# Mutating an antibody Fv against a putative gamma-glutamylcyclotransferase

The target is a bacterial protein annotated as a putative gamma-glutamylcyclotransferase, and the sequence here may be just one domain of it.

Target sequence: MNKLFVYGTLVPGRANEHWLKNIGGTFTPATLYGVLIADGWGAAQGYPAILPCEPDSGVGEAVAGVVFASDELPAHWRALDDFEGEGYERIKVRVRLDDGTLDEAWVYALRVDDERRAKLLAGELD

The binder is an antibody Fv, made of a heavy variable domain (VH) and a light one (VL).

Starting design: VH: QVQLQQSGTELVMPGASVKMSCKASGYTFKKYTMHWVKQRPGQGLEWIGSINPRNGETSHNEKFKGKATLTVDESSSTAYMQLSSLTSEDSAVYFCSRDYDGMYYFTYWGQGTSVTVSS VL: DIVLTQSPAILSVSPGERVSFSCRASQNLYPFLHWYQQRTNESPRLIIKYASLLQSGIPSRFSGSGSGTDFTLSINSVESEDIADYYCQQSSDETLTFGGGTKLELK

Here is the predicted structure of the unmutated complex.
């Protein structure tokens, strides 16, 4: 799967757009359901982290971004993982495209254990 | 409840400076970027710039570099904007607004500070 | 800077009518366009984020559509409380910009 959902500084026009634009590929609007957390690695840069969750879970919101698709992504995953750092993990998610269909993509999500995840989803952190 | 309370109306002389405040409550001040927006009568909205309270880093619309200086005082959860070398073009209402955690849309707005530069 | 062009400058409609506001961008914004309502003597109020996502607390008669360079805000059946100025704002670029606004009036 050669697709990455981005919603922060990797988006075209944002501070780190060069990472994906230099790979070359297509960007397609999409939505990922989740909770935005100010307390991730990117929080010092004003860049939120996401905790993906189910649309019918009663928590979270639709987060808009773009899916970057490129057959060249496999050659770049290590560099992207290093850029995002240990505070994030790359996980598979389902995203909703503008036409209403679901697609699969990778996303860099906040790396948390189950206990901290439960606290964040319960709103115990800002 | 998130609240942004702005300082009161300013009547000022040309060439002077004015410093206005935006006091935040109901959230963790240092976790969210604060933005400033100008609105002149009969004109639309202009983004002035932003400040990240975590580290004091600022970003400005090029039109306002040298005009607007953005600062924060984390201990009082207050953001400040100083306008320098005032002219009649600076007469406007100025809003502070908090973005949604770096997502660059504005969910919470102050009530505005009106600045009138006497001619 | 990204230029946002809103048209028309003024919309005059009767209560109950459907109305649409146009925002055109000078370059591709993907979905990174947002809509605000500003009633007289009030602060702006976010109504639509990311072109089409309705903000919490906003009536369902409001909707947004579009991507790329052409975006539309719609009110299904205009009510008197909808009388306001409407602005689009892009967040695709580090320099944020607003459109010039469209004034909604009742006939």
């Amino acid at each position: 799967m050669n697709k990455l959902f981005v919603y922060g500084t990797l988006v075209p026009g944002r501070a780190n757009e060069h990472w994906l634009k230099n790979i070359g590929g297509t960007f397609t609007p999409a939505t990922l359901y989740g909770v935005l957390i100010a307390d991730g690695w990117g929080a010092a840069q004003g860049y939120p982290a996401i905790l993906p969750c189910e649309p019918d879970s009663g928590v979270g919101e639709a987060v808009a971004g773009v899916v970057f698709a490129s057959d060249e992504l496999p050659a770049h995953w290590r560099a992207l993982d290093d850029f995002e750092g240990e505070g994030y993990e790359r996980i598979k998610v389902r995203v909703r495209l503008d036409d209403g269909t679901l697609d699969e993509a990778w996303v860099y999500a906040l790396r948390v254990d189950d206990e901290r995840r439960a606290k964040l989803l319960a709103g115990e952190l800002d | 409840q998130v609240q942004l309370q702005q300082s009161g109306t300013e009547l000022v002389m040309p060439g002077a400076s004015v410093k206005m405040s935006c006091k935040a409550s109901g959230y963790t001040f240092k976790k969210y970027t604060m933005h400033w927006v100008k609105q002149r009568p009969g004109q639309g909205l202009e983004w002035i710039g932003s400040i990240n309270p975590r580290n004091g880093e600022t970003s400005h619309n090029e039109k306002f570099k040298g005009k607007a200086t953005l600062t924060v005082d984390e201990s009082s959860s207050t953001a400040y904007m100083q306008l320098s070398s005032l002219t009649s073009e600076d007469s406007a209402v100025y809003f502070c607004s908090r973005d949604y955690d770096g997502m660059y849309y504005f969910t919470y707005w102050g009530q505005g500070t009106s600045v009138t530069v006497s001619s | 800077d990204i230029v946002l062009t809103q048209s028309p400058a003024i919309l005059s409609v009767s209560p109950g009518e459907r109305v649409s506001f146009s925002c055109r961008a000078s370059q591709n914004l993907y979905p990174f366009l947002h809509w605000y309502q500003q009633r007289t003597n009030e602060s702006p109020r976010l109504i639509i984020k990311y072109a089409s996502l309705l903000q919490s607390g906003i009536p369902s008669r409001f909707s947004g559509s579009g991507s790329g360079t052409d975006f539309t805000l719609s009110i299904n059946s205009v009510e008197s409380e909808d009388i306001a100025d409407y602005y689009c704002q892009q967040s695709s670029d580090e320099t944020l910009t607003f459109g010039g606004g469209t004034k909604l009036e009742l006939k």

The site spans a loop from Y7 to A15, strands bearing F27, P29, L36 and E61 to V66, a loop and helix between A38 and P48, and the terminal D126. It mixes nonpolar surface with charges such as R14 and E61.

Numbering is sequential along each chain and follows no antibody scheme. Binder residues carry VH or VL, and unprefixed residues belong to the target. All structures and outcomes here are computational predictions, untested by experiment. Each mutant is built on, and compared with, the best design so far, called the current lead.

## VH Y27P and VH K31H

Together, VH Y27P and VH K31H are predicted to reduce affinity. Both lie in CDR-H1. VH Y27 has no stable target contact, while VH K31 rests against A38 and forms a salt bridge with D39. The mutant cannot be placed reliably on the target, so its contacts are unknown. Proline may distort the loop, and histidine is a poor substitute for lysine's charge, but the effects cannot be separated. The starting design remains the lead.

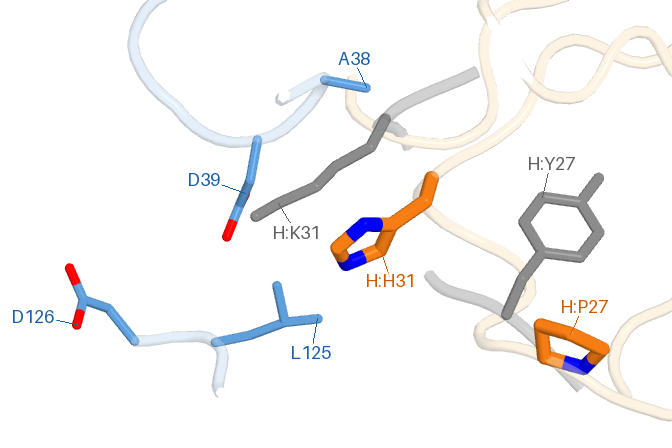
VH K31H and VH Y27P near A38, D39, L125 and D126, with old side chains gray, new ones orange and target residues blue. Dashes in these pictures mark polar contacts in a single prediction; the text goes by what most predictions agree on, which may be fewer bonds.

## VH R54Y and VL D93S

The mutant carrying VH R54Y and VL D93S is expected to bind more tightly than the current lead. In CDR-H2, tyrosine lies against A44, as arginine does. In CDR-L3, serine only grazes G13, like the aspartate it replaces. Each mutation removes a charge, but such similar contacts do not explain the gain. Both are carried forward.

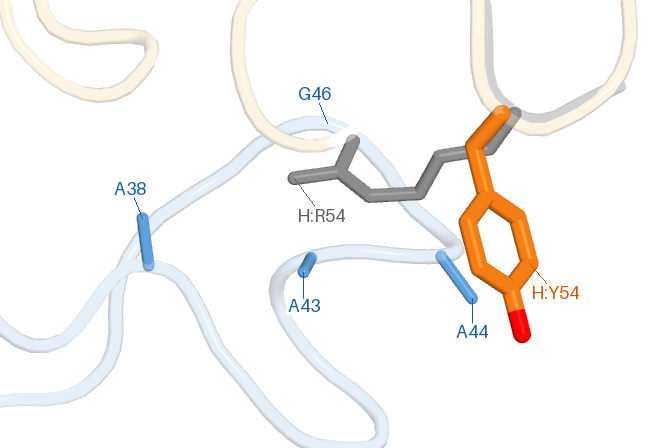
VH R54Y with A38, A43, A44 and G46.

## VH D101L

With VH D101L, the modelled binder appears to hold the target more tightly. In the current lead, this CDR-H3 aspartate only skims L36, A38, Y47 and P48. Leucine settles against L36, A38 and P48, although VH M103 loses its contact with L36. Burying a carboxylate beside nonpolar groups costs it water and offers little in return, so leucine probably suits this patch better. The mutation is kept.

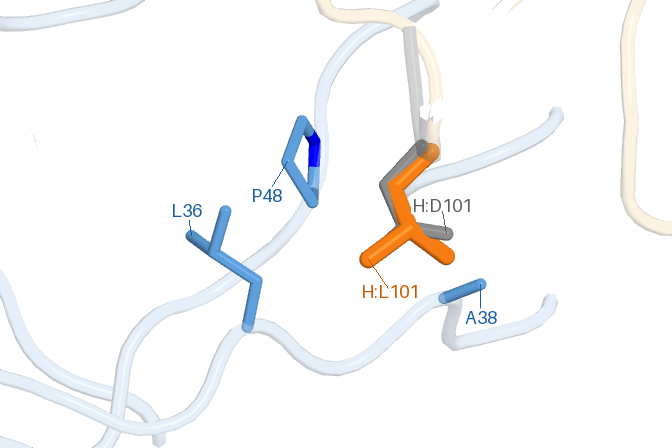
VH D101L with L36, A38 and P48.

## VL Y30I

All told, VL Y30I is predicted to bind more weakly. The CDR-L1 tyrosine stretches across P12, F27 and V66, whereas isoleucine gives these up and meets only P29. Being hydrophobic is evidently not enough here: the broad ring likely covers surface that a short, branched chain cannot reach. Tyrosine stays.

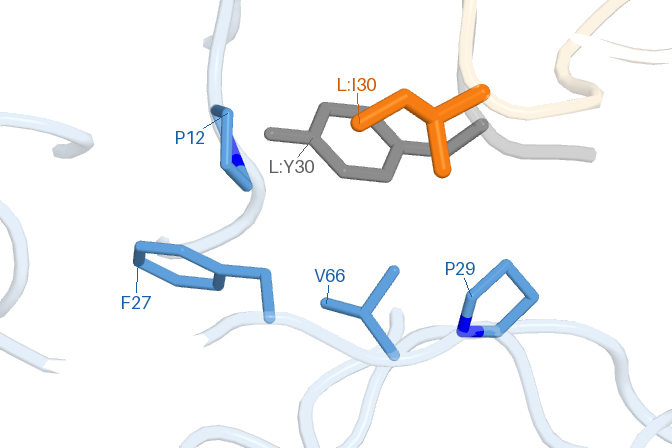
VL Y30I with P12, F27, P29 and V66.

## VH G102P and VL S93P

Combining VH G102P with VL S93P causes a large drop in predicted affinity. VH G102 in CDR-H3 lightly brushes G46, Y47 and P48, and VL S93 does the same to G13 and R14. The mutant has no trustworthy bound arrangement. Proline restricts the backbone and removes its amide hydrogen, so either mutation could misshape a loop whose neighbouring residues make important contacts. Neither is adopted.

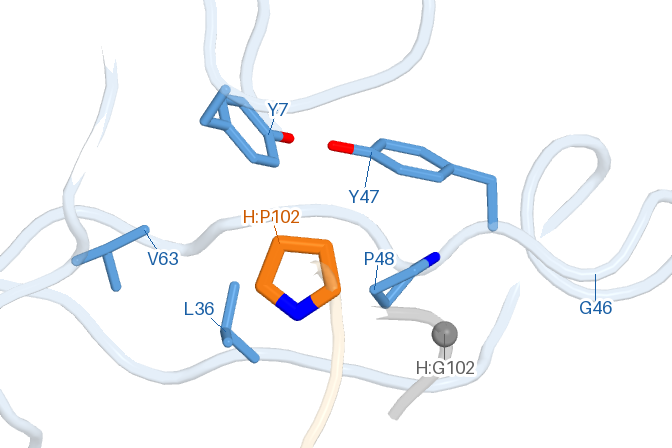
VH G102P with Y7, L36, G46, Y47, P48 and V63.

## VH K31L and VH Y104F

The VH K31L and VH Y104F mutant is computed to bind about as tightly as the current lead. VH K31 now makes only glancing contact with A38 and L125. Leucine sits more fully against A38 and D39, and VH Y54 picks up A43. In CDR-H3, phenylalanine keeps the tyrosine's packing with R14 but, lacking the hydroxyl, loses the hydrogen bond to it. The changes may cancel, or each may matter little. The lead is unchanged.

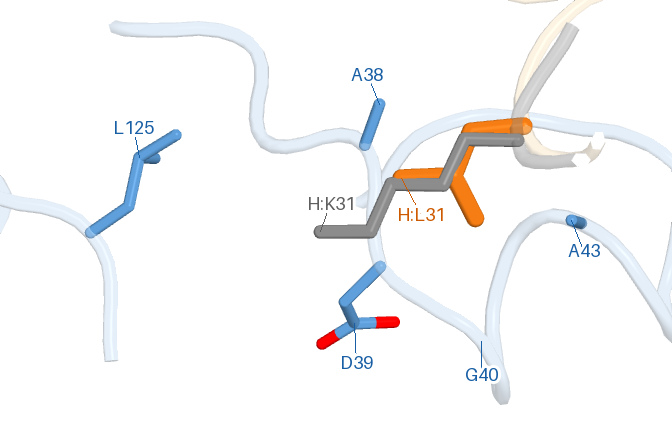
VH K31L with A38, D39, G40, A43 and L125.

## VH K31Y

With VH K31Y alone, predicted binding is just about as tight. Tyrosine reaches A38, D39 and A43, VH Y54 gains A43, and VH L101 trades A38 for A43 and G46. Meanwhile VH Y100 loses both its packing and its hydrogen bond with E61. The larger side chain seems to redistribute contacts without a net benefit, and lysine is retained.

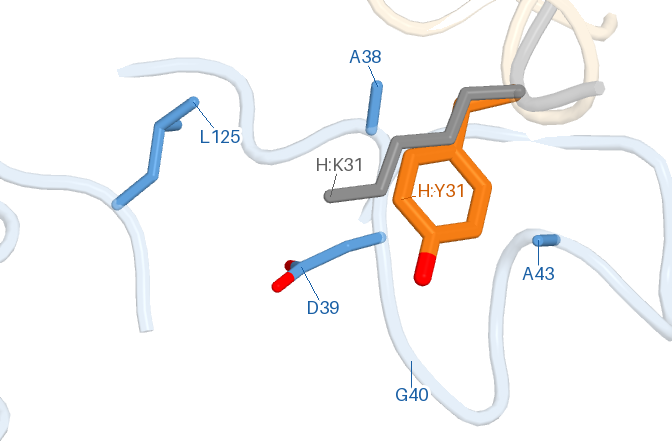
VH K31Y with A38, D39, G40, A43 and L125.

## VH Y104L and VL L53Q

All told, VH Y104L with VL L53Q is expected to bind more strongly. VH L104 gives up the tyrosine's hydrogen bond and packing with R14 and finds no lasting partner. In CDR-L2, VL L53 rests on A62, while glutamine only brushes T31, A62 and A64. VH L101 also loses A38. These losses do not account for the gain, though they suggest that a ring at VH 104 is dispensable. Both mutations join the lead.

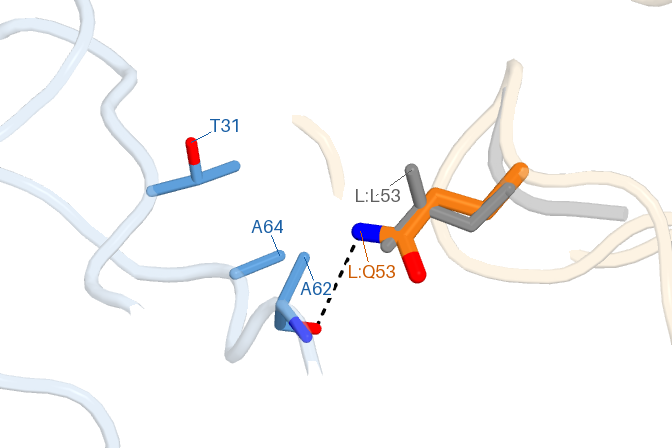
VL L53Q with T31, A62 and A64.

## VH Y54P

In the modelled complex, VH Y54P enhances affinity. Tyrosine lies against G40, A43 and A44, but proline makes no persistent target contact, and VH N52 loses a hydrogen bond to the backbone of A43. The gains come elsewhere: VH L104 meets Y47, VL F32 meets R14, and VL E94 forms a hydrogen bond with Y47. Releasing the helix may let the Fv seat better around Y47 and R14. Proline is carried forward.

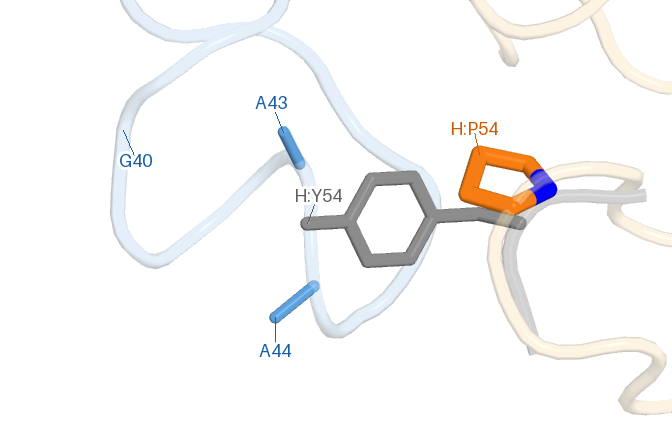
VH Y54P with G40, A43 and A44.

## VH L101I and VL S92G

The mutant with VH L101I and VL S92G is predicted to bind less tightly than the current lead. Isoleucine keeps L36 and P48 and adds A38. In CDR-L3, however, the backbone of VL S92 makes a hydrogen bond to R14, whereas glycine merely skirts P12, G13 and R14. The bond from VL E94 to Y47 also disappears. A more flexible CDR-L3 is a plausible cause, but neither mutation is tested alone. Both are dropped.

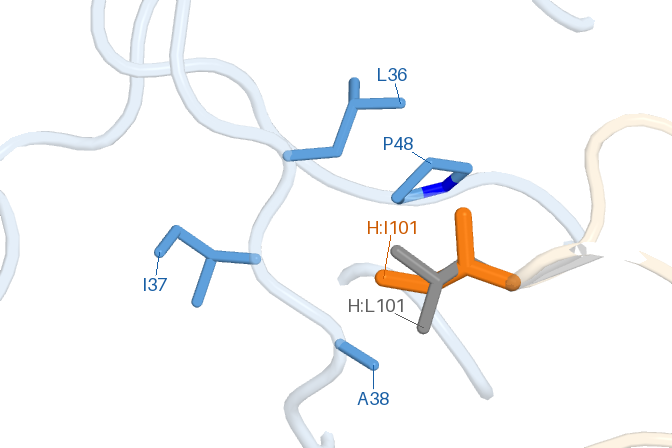
VH L101I with L36, I37, A38 and P48.

## VH T33P and VL S92R

With VH T33P and VL S92R, the binder appears in the prediction to bind more tightly. Neither residue at VH 33, in CDR-H1, holds a target contact. VL R92 preserves the backbone hydrogen bond to R14, lies along P12 and G13, and adds a hydrogen bond to the backbone of P12. Arginine suits an exposed loop because its long chain can pack while its tip donates to a carbonyl. VH M103 also regains L36, and VL P31 gains A64. The arginine is the more visible explanation, but the proline may contribute by shaping its loop. Both are kept.

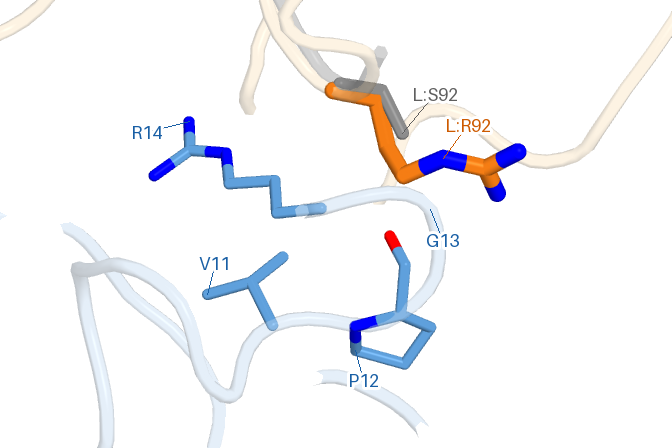
VL S92R with V11, P12, G13 and R14.

## VL P31V and VL F32L

All told, VL P31V with VL F32L is computed to bind far more weakly. In the lead's CDR-L1, VL P31 contacts P29 and A64, and VL F32 contacts V11 and G65. No dependable complex emerges for the mutant. Losing proline's rigidity, losing the flat ring, or both could unseat the loop. The lead stands.

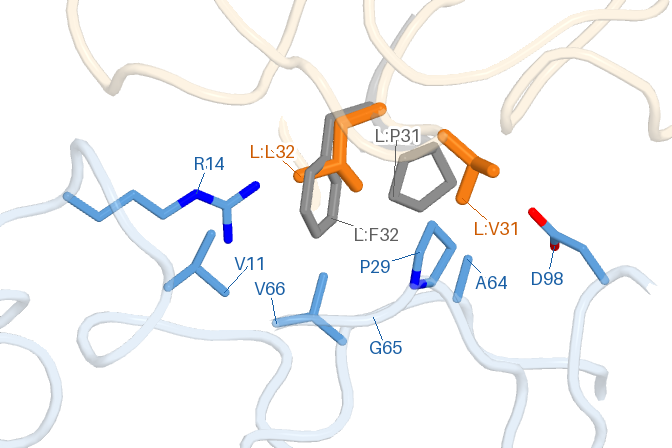
VL F32L and VL P31V laid onto the earlier design's pose, with V11, R14, P29, A64, G65 and V66.

## VL P31V

By itself, VL P31V is predicted to be roughly neutral for affinity. Valine keeps P29 but loses A64, and VH K31 slips off A38. This points to VL F32L, alone or in combination, as the source of the previous large loss. A flat ring may fit over G65, which has no side chain, better than leucine can. With no gain, proline stays.

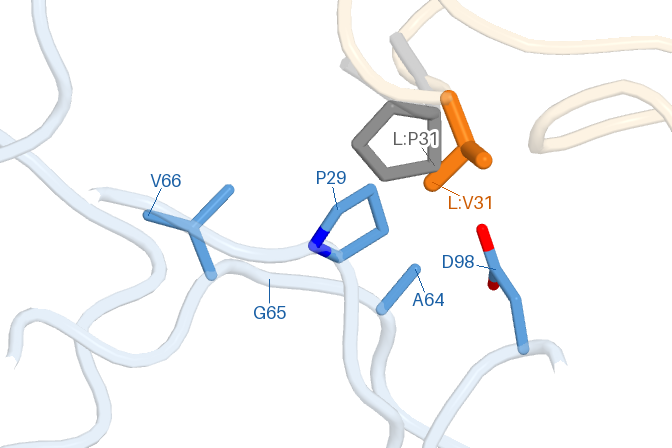
VL P31V with P29, A64, G65, V66 and D98.

## VL E94R

The VL E94R mutant is expected to bind less tightly than the current lead. This CDR-L3 glutamate nestles against R14 and Y47 and forms hydrogen bonds with Y47 and the backbone of A15. Arginine only grazes G13, R14 and A15, and VL R92 loses G13. It cannot accept hydrogen bonds as a carboxylate does, and its charge probably repels R14. Glutamate is retained.

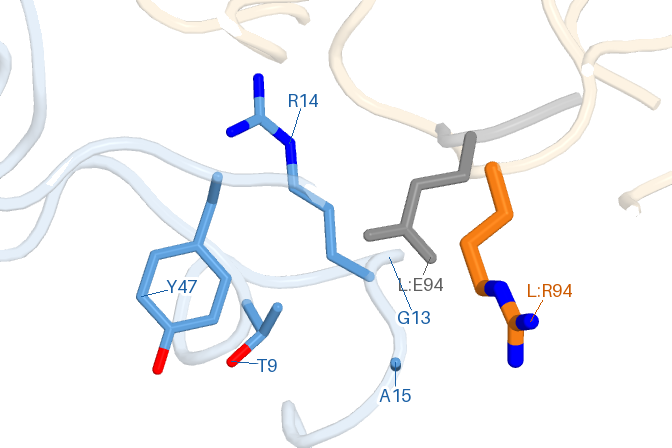
VL E94R with T9, G13, R14, A15 and Y47.

## VL S91A

With VL S91A, the modelled binder appears to bind about as tightly. Serine and alanine both make a hydrogen bond to R14 through their own CDR-L3 backbone, so the hydroxyl seems unnecessary. The lead keeps serine.

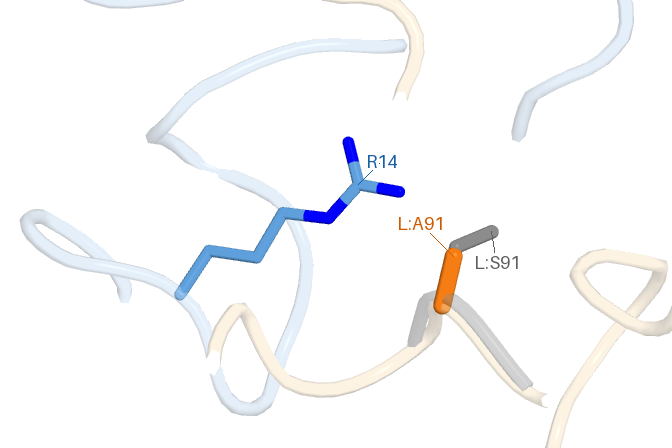
VL S91A with R14.

## The resulting design

The best design overall is the lead established by VH T33P and VL S92R. Relative to the start, it carries VH T33P, R54P, D101L and Y104L, and VL L53Q, S92R and D93S. Its predicted binding is far better, and its interface is modelled with confidence.

Final design: VH: QVQLQQSGTELVMPGASVKMSCKASGYTFKKYPMHWVKQRPGQGLEWIGSINPPNGETSHNEKFKGKATLTVDESSSTAYMQLSSLTSEDSAVYFCSRDYLGMLYFTYWGQGTSVTVSS VL: DIVLTQSPAILSVSPGERVSFSCRASQNLYPFLHWYQQRTNESPRLIIKYASQLQSGIPSRFSGSGSGTDFTLSINSVESEDIADYYCQQSRSETLTFGGGTKLELK

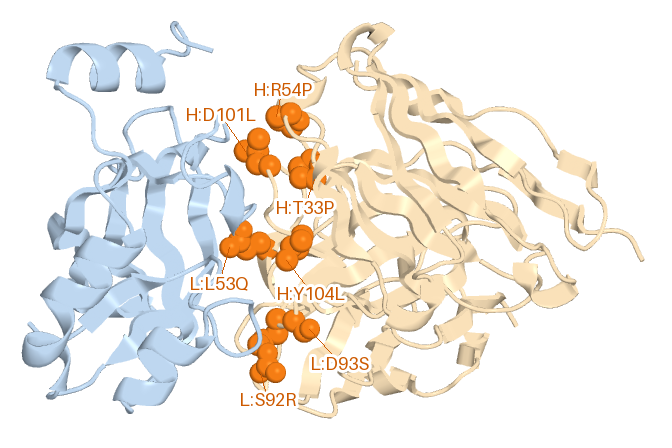
The whole final complex, with the target pale blue, the binder pale orange and side chains that differ from the start as orange spheres.

## What this target wants from a binder

The predictions favor an interface carried by CDR-H3, CDR-L1 and CDR-L3. In CDR-H3, they favor leucine over aspartate at VH 101, facing L36, A38 and P48. Beside it, VH M103 covers Y7, L36 and P48, and VH Y100 bonds with E61, although neither is mutated here. In CDR-L1, they favor tyrosine at VL 30 across P12, F27, P29 and V66, and probably phenylalanine at VL 32 over V11 and G65.

Along P12 to A15, the favored chemistry is polar: backbone hydrogen bonds from VL 91 and VL 92 to R14, glutamate at VL 94 for A15 and Y47, and probably arginine at VL 92 for P12. VL 31 and VL 91 tolerate the small nonpolar replacements tried. Extra packing at VH 31 brings no predicted gain, and its lysine ends in a salt bridge with D126. At VH 54, proline is favored despite making no stable contact.

The predictions argue against replacing the CDR-L1 rings with aliphatic chains and against a positive charge at VL 94. They also disfavor VH G102P with VL S93P, VH Y27P with VH K31H, and VH L101I with VL S92G, though these are tested only as pairs.